The target was the UPF0102 protein GCM10011342_25150 from Alphaproteobacteria.

Target sequence: MPARLTRQQAERRGRLAESIAALLLRLKGYRILAMRYKARGGEVDIVASRAGILVFVEVKARASHEAGITAVTAQARQRIAVAAERFISHKRLHPVPACRYDLITVRHLTPRHHKNAWRAGD

Starting nanobody, numbered sequentially along the chain: QVQLQESGGGLVQPGGSLRLSCAASGSTSGIFAMGWYRQVPGKERELVATIFPAGTTIFADSARGRFTISRGNAKNTVYLQMNNLKPEDTAVYYCWSMDQTPSGRQTWGQGTQVTVSS

In silico complex, binder last:
Amino acid sequence: MPARLTRQQAERRGRLAESIAALLLRLKGYRILAMRYKARGGEVDIVASRAGILVFVEVKARASHEAGITAVTAQARQRIAVAAERFISHKRLHPVPACRYDLITVRHLTPRHHKNAWRAGD
Amino acid sequence: QVQLQESGGGLVQPGGSLRLSCAASGSTSGIFAMGWYRQVPGKERELVATIFPAGTTIFADSARGRFTISRGNAKNTVYLQMNNLKPEDTAVYYCWSMDQTPSGRQTWGQGTQVTVSS
């Protein structure tokens, strides 16, 4: 079992996972619009777009991809939704573009992209 | 798969108020955004207001400060309260929704006429 990470070690692991996720998205043809987007009441790790679809991406680095999937709680999803809506509002996007919530899990530096991992409101 | 039913349009004096209602039915669990657009004959539809599931709202500049948008207790109903109406607000008002599917399917209501005239 790995030892409990220090706050500093956990932060570095998260930033590395986000960089890996961003690279994966770019290789898949996504344009990265924002990283670590923060707004009052919420945050989301990556905002990206491809083919007219706006994608809000959460990144979870865990010992397994399954643990990464379960790490996205209802509370986390709510905070991501707030950030997403504020992004759309702040950028004055009209009409509202098609939107998707994705998860990228990272296990041992290996990313897996879970498209449409959850829906707004649940 | 989503149907939208508008109500509340009509004729009103300048400075008056109207409340538009929109009820969504069908496969409503996937709705990401709901709102209102309006169209004057010969012009493109323009945004009036949008409301999102987490409660964020967007208003066109022409509506800001005079209109409010809210969601009813039955989450599938949206209201547009229009105050201090002006002749330039005369238009057909359309309820609109956007699904969160990868396709982002939009649904439009049939429209309700709002006429602001003395």

Every structure here was computed rather than measured, as was every judgment that a replacement strengthened, weakened or preserved binding.

We begin with Q100D, in the binder's CDR3, which likely left complex formation about unaffected. The glutamine had lain against target R119 and hydrogen-bonded to the backbone of W118 and A120. Aspartate exchanged all that for a salt bridge to R119, while a few contacts shifted elsewhere. The trade seemed to be an even one, and the starting nanobody remained the parent sequence.

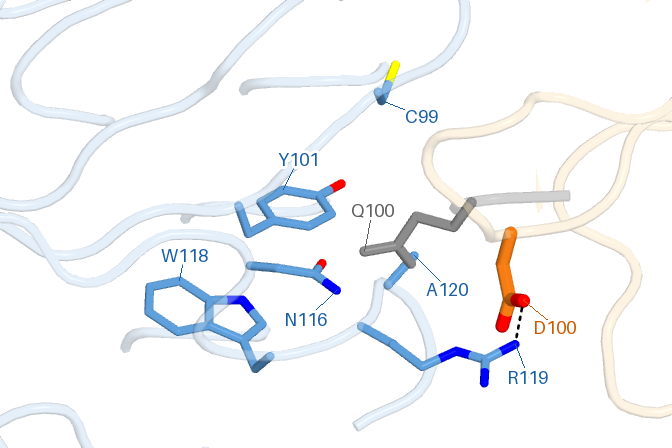
Q100D beside target W118, R119 and A120, with the old side chain in gray, the new one in orange and target residues in blue. Here and below, any dashes link polar atoms that lie close in one sampled model; some don't hold up in repeat predictions, and the text doesn't count them.

With A54Y+T56E, in CDR2, the complex was likely far looser than with the parent sequence. Binder A54 had touched V82 on a target helix, and both it and T56 had hydrogen-bonded to target E85. The variant could not be placed reliably, so it offered no new contacts to inspect. Tyrosine may have crowded the helix, or glutamate may have repelled E85; the pair could not tell us which.

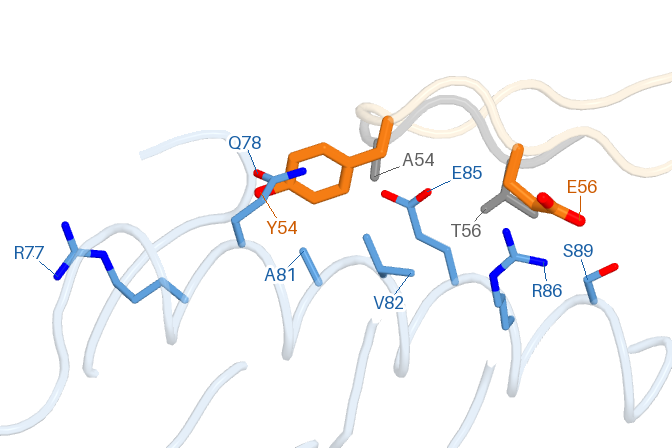
A54Y+T56E laid onto the parent's pose, near target V82, E85 and R86.

Under F52P, also in CDR2, predicted binding was severely impaired. The phenylalanine had covered target I88, V96 and part of E85, a largely hydrophobic patch between the helix and the following loop. With proline, no dependable arrangement of the complex emerged. Its short ring probably left that patch uncovered and may also have distorted the binder's backbone.

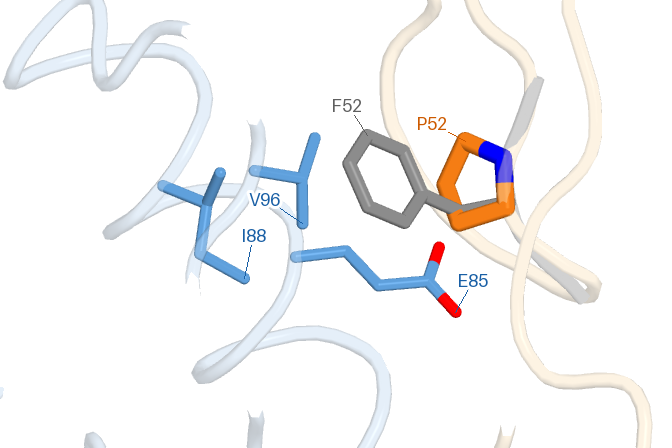
F52P laid onto the parent's pose, facing target E85, I88 and V96.

The next step, G30Y+M98N, likely favored complex formation by a large margin. In CDR1, glycine had only grazed target R119, whereas tyrosine rested against it. In CDR3, methionine had leaned on target V96 and P97, and asparagine now hydrogen-bonded to their backbone, whose exposed polar groups suit an amide. Binder A33 also came into contact with V96. Either replacement could have supplied the gain, and both went into the new parent sequence.

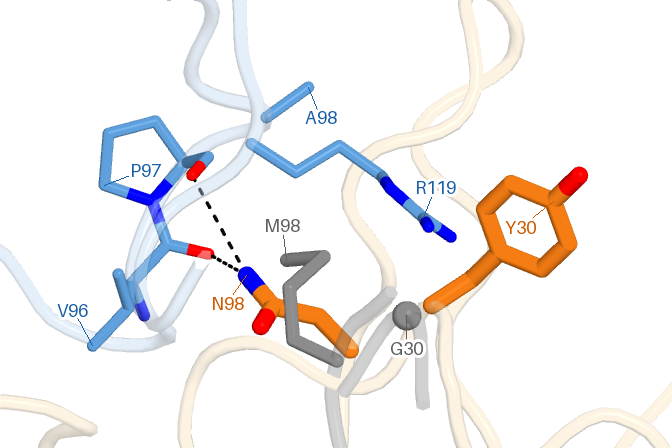
G30Y+M98N with target R119, V96 and P97.

The complex bearing Y30H was likely no different in strength from that of the parent sequence. Histidine kept the contact with target R119 and added a hydrogen bond to it. Such a bond must compete with water, which may explain why it brought no clear benefit. Tyrosine stayed.

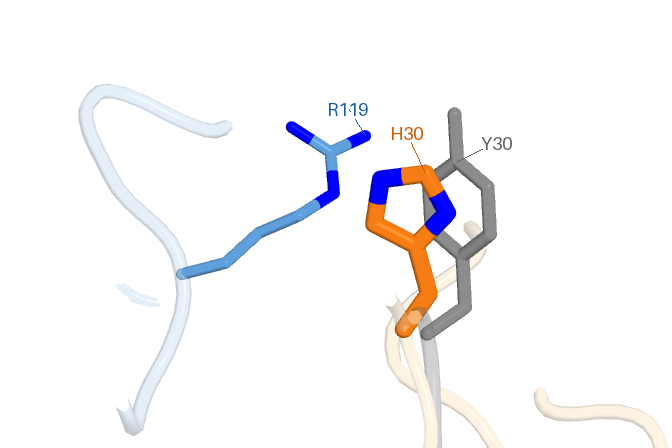
Y30H next to target R119.

Modelled binding under F52V+G104D was greatly impaired. Binder F52 had covered the patch at target I88 and V96, while G104, in CDR3, had just brushed target A98. The variant found no trustworthy position on the target. Valine, like proline, may have been too short for the patch, although the aspartate could have contributed.

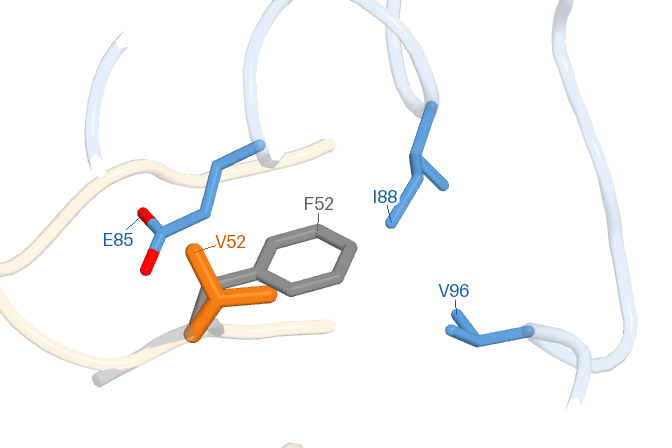
F52V laid onto the parent's pose, opposite target E85, I88 and V96.

S29K+Q100E likely disfavored complex formation strongly. Serine in CDR1 had been at the fringe of target R119, and lysine made no lasting contact with the target. Glutamate reproduced the glutamine's contacts with R119 and A120, including the bond to the A120 backbone, but formed no salt bridge. Binder A54 also lost touch with target A81. Lysine near an arginine might have been unfavorable, but the contacts did not explain so large a drop.

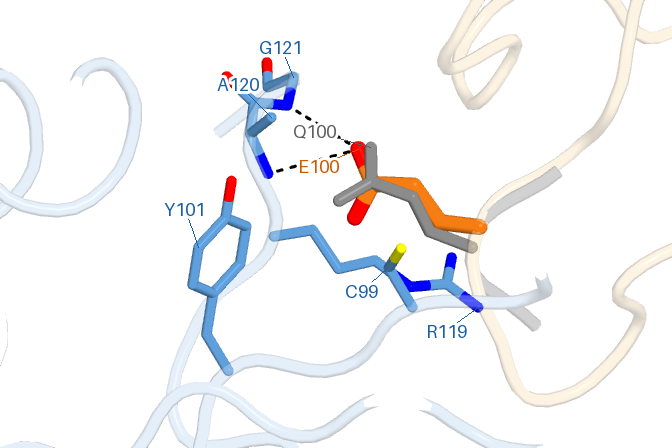
Q100E near target R119, A120 and G121.

With A33S+T56F, the complex was likely much looser than with the parent sequence. Binder A33 had sat against target V96, and T56 had bonded to target E85 through both backbone and side chain. Here again the model could not settle on a complex. A hydroxyl beside the greasy V96 and a large ring against the helix were both plausible causes.

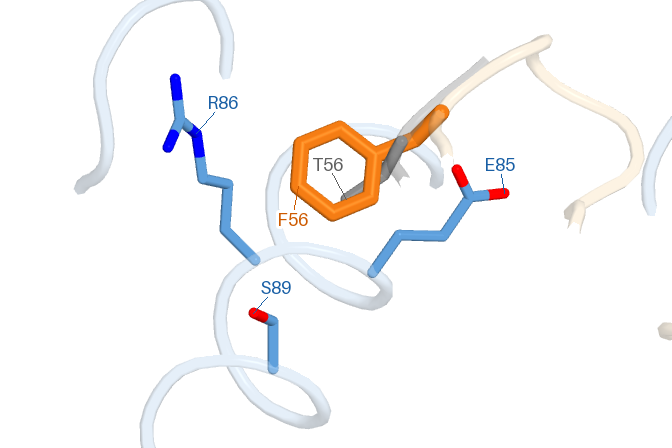
T56F beside target E85, R86 and S89.

Under P53I, in CDR2, computed binding was impaired. Isoleucine touched target A120 just as proline had, but the neighborhood shifted: binder A33 lost target V96, and binder F32 picked up target Y101. Proline's value may have lain in holding the loop's shape, which a more flexible residue would do less well.

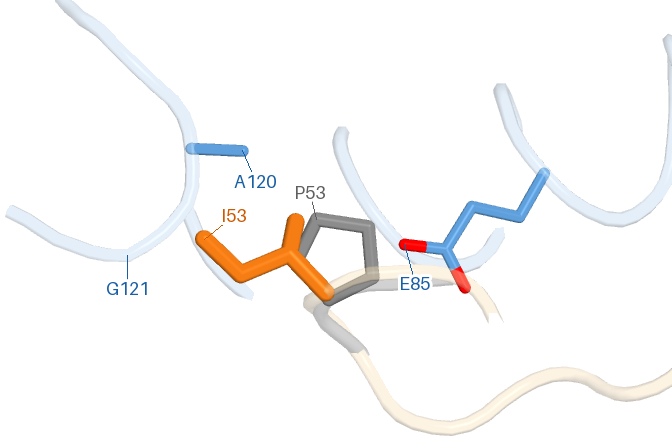
P53I with target E85, A120 and G121.

Q100I likely disfavored complex formation. The glutamine's contacts with target R119 and A120 disappeared, along with its hydrogen bond to the A120 backbone, and isoleucine lay against target C99 instead. Since aspartate had been tolerated here in the starting nanobody, the position seemed to call for a polar group able to engage the R119 and A120 segment.

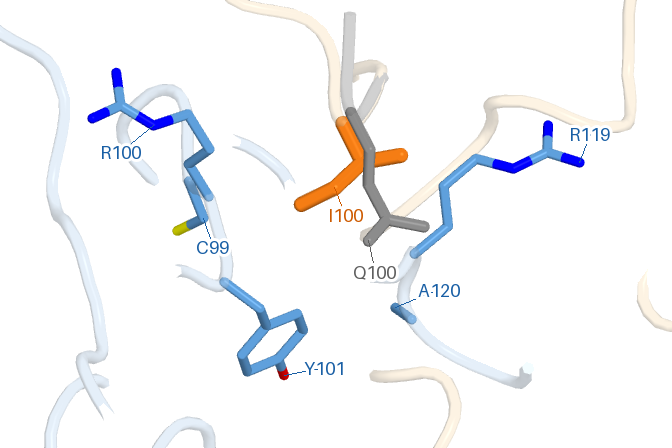
Q100I among target C99, R119 and A120.

The complex with P53V+G104D was likely looser than with the parent sequence. Valine retained the contact with target A120, and aspartate pressed more closely on target A98 than glycine had. However, binder F32 lost A120 and binder A33 lost target V96, echoing the shift seen with P53I. This variant could still be placed on the target despite G104D, which hinted that F52V had been the greater problem in the earlier pair.

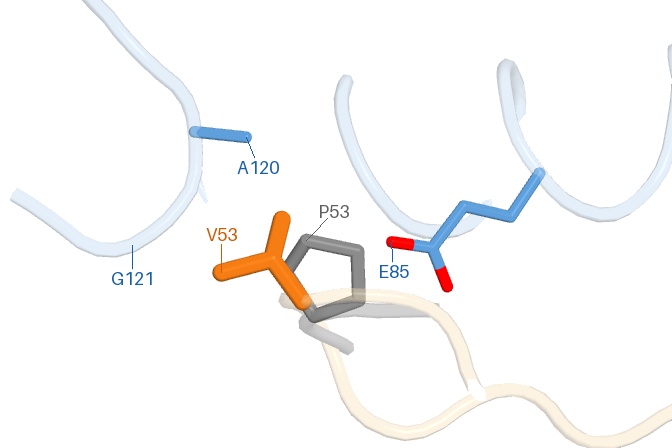
P53V near target E85, A120 and G121.

Predicted binding under Y30F was essentially preserved. Phenylalanine lay against target R119 as tyrosine had, so the hydroxyl appeared dispensable. Together with the histidine result, this suggested that various flat rings could serve beside the arginine. The parent sequence kept its tyrosine.

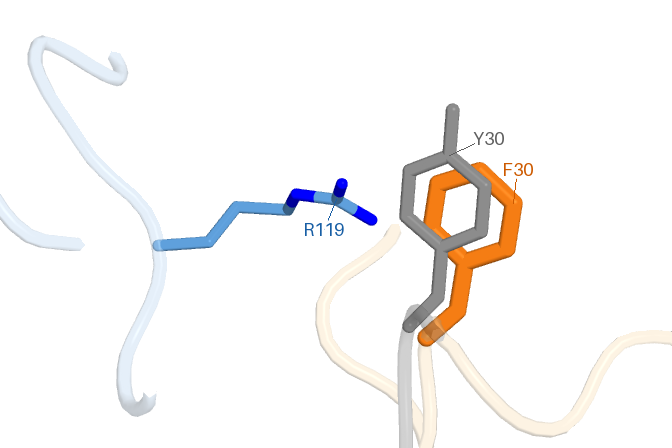
Y30F alongside target R119.

T56Y likely disfavored complex formation to a large degree. Tyrosine kept the backbone hydrogen bond to target E85 and the contact with that residue, gave up threonine's side-chain bond, and reached target R86. At this point, either the missing bond or the bulk of the ring could have accounted for the loss.

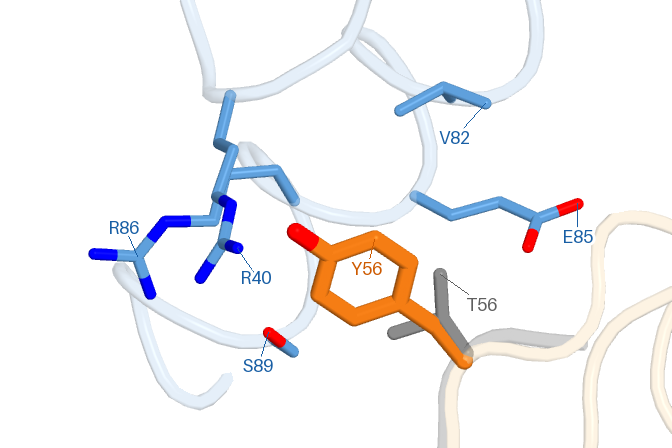
T56Y against target V82, E85, R86 and S89.

With T56V, the complex was likely tighter than with the parent sequence. Valine also gave up the side-chain bond to target E85, kept the backbone bond and touched R86, while binder N98 lost its bond to target P97. Valine and tyrosine thus had the same partners and opposite outcomes, so size was the likelier problem with tyrosine. A compact, branched side chain probably fitted well against the hydrocarbon stems of E85 and R86. T56V joined the parent sequence.

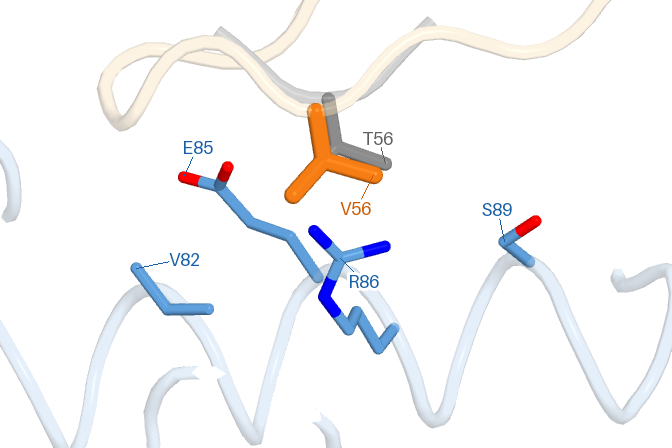
T56V against target V82, E85, R86 and S89.

Under F52L, modelled binding was improved. Leucine covered the same target residues as phenylalanine: E85, I88 and V96. Around it, the backbones of binder G55 and F59 gained hydrogen bonds to target E85 and R92, respectively, and binder W96 met target P95, though binder A54 lost target V82. Leucine was perhaps long enough to fill the patch, unlike proline or valine, yet small enough to let CDR2 settle closer. It was carried forward.

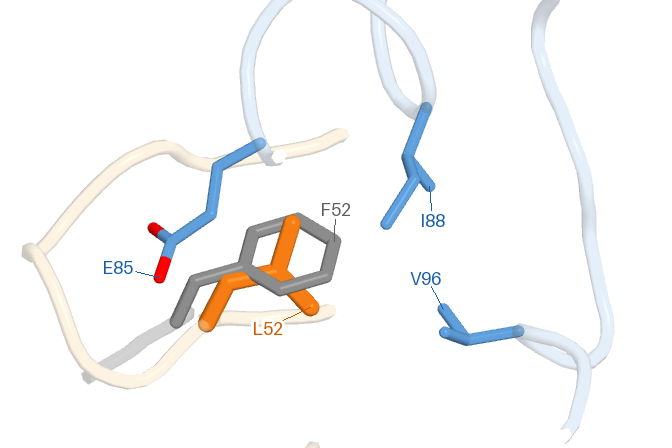
F52L facing target E85, I88 and V96.

F32Y+I58L likely favored complex formation. In CDR1, tyrosine kept phenylalanine's contacts with target V96, C99 and A120, let go of I88, and added a hydrogen bond to Y101 on a target strand. In CDR2, isoleucine had rested on I88 and S89 of the target helix, whereas leucine lay against R92 and H94 in the adjoining loop. The new bond or the new packing could have been responsible, and the two replacements were kept together.

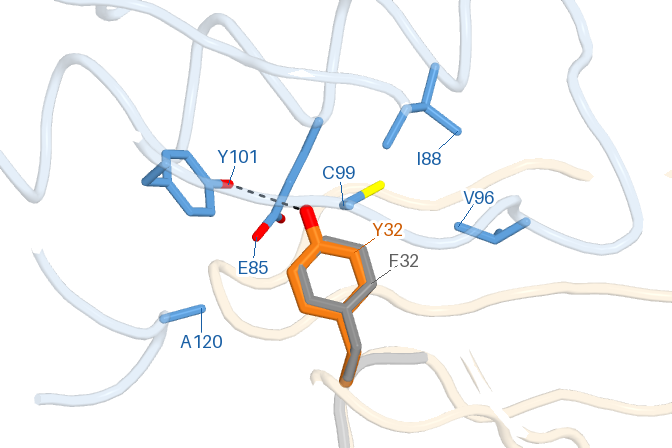
F32Y among target I88, V96, C99, Y101 and A120.

That gave us the best design overall, G30Y+F32Y+F52L+T56V+I58L+M98N. Its interface was modelled with confidence, and its predicted binding was far better than that of the starting nanobody.

Final sequence: QVQLQESGGGLVQPGGSLRLSCAASGSTSYIYAMGWYRQVPGKERELVATILPAGVTLFADSARGRFTISRGNAKNTVYLQMNNLKPEDTAVYYCWSNDQTPSGRQTWGQGTQVTVSS

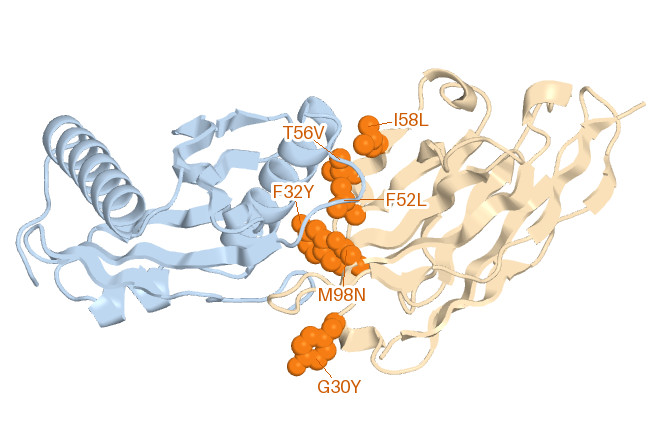
The whole final complex, with the target in pale blue, the binder in pale orange and the side chains that differ from the start as orange spheres.

So what did this target want? Along its helix, the predictions favored a close-fitting CDR2, with the backbone of binder residues 54 to 57 bonding to target E85 and S89. Position 52 did best with a medium-sized hydrophobic side chain, leucine, over target I88 and V96. Position 56 did best with a compact valine, and position 53 with its original proline.

Around the target loop from R92 to A98, the favored design placed L58 against R92 and H94, and A33 and W96 against V96. Its N98 amide bonded to the backbone of target V96 and P97, and its Y32 ring spanned V96, C99 and A120 while bonding to Y101. At target R119 and A120, the predictions accepted any of the rings tried at binder position 30 and favored a polar residue such as glutamine at 100. The replacements at 30, 32, 58 and 98 arrived in pairs, so their individual worth remained uncertain.

The predictions argued against proline at binder position 52, a large ring at 56, and isoleucine at 53 or 100. On the weaker evidence of paired replacements, they also discouraged valine at 52 or 53, extra bulk or negative charge facing target E85, and S29K+Q100E near R119. Above all, they favored side chains of a fitting size, since an extra contact or hydrogen bond did not by itself ensure better predicted binding.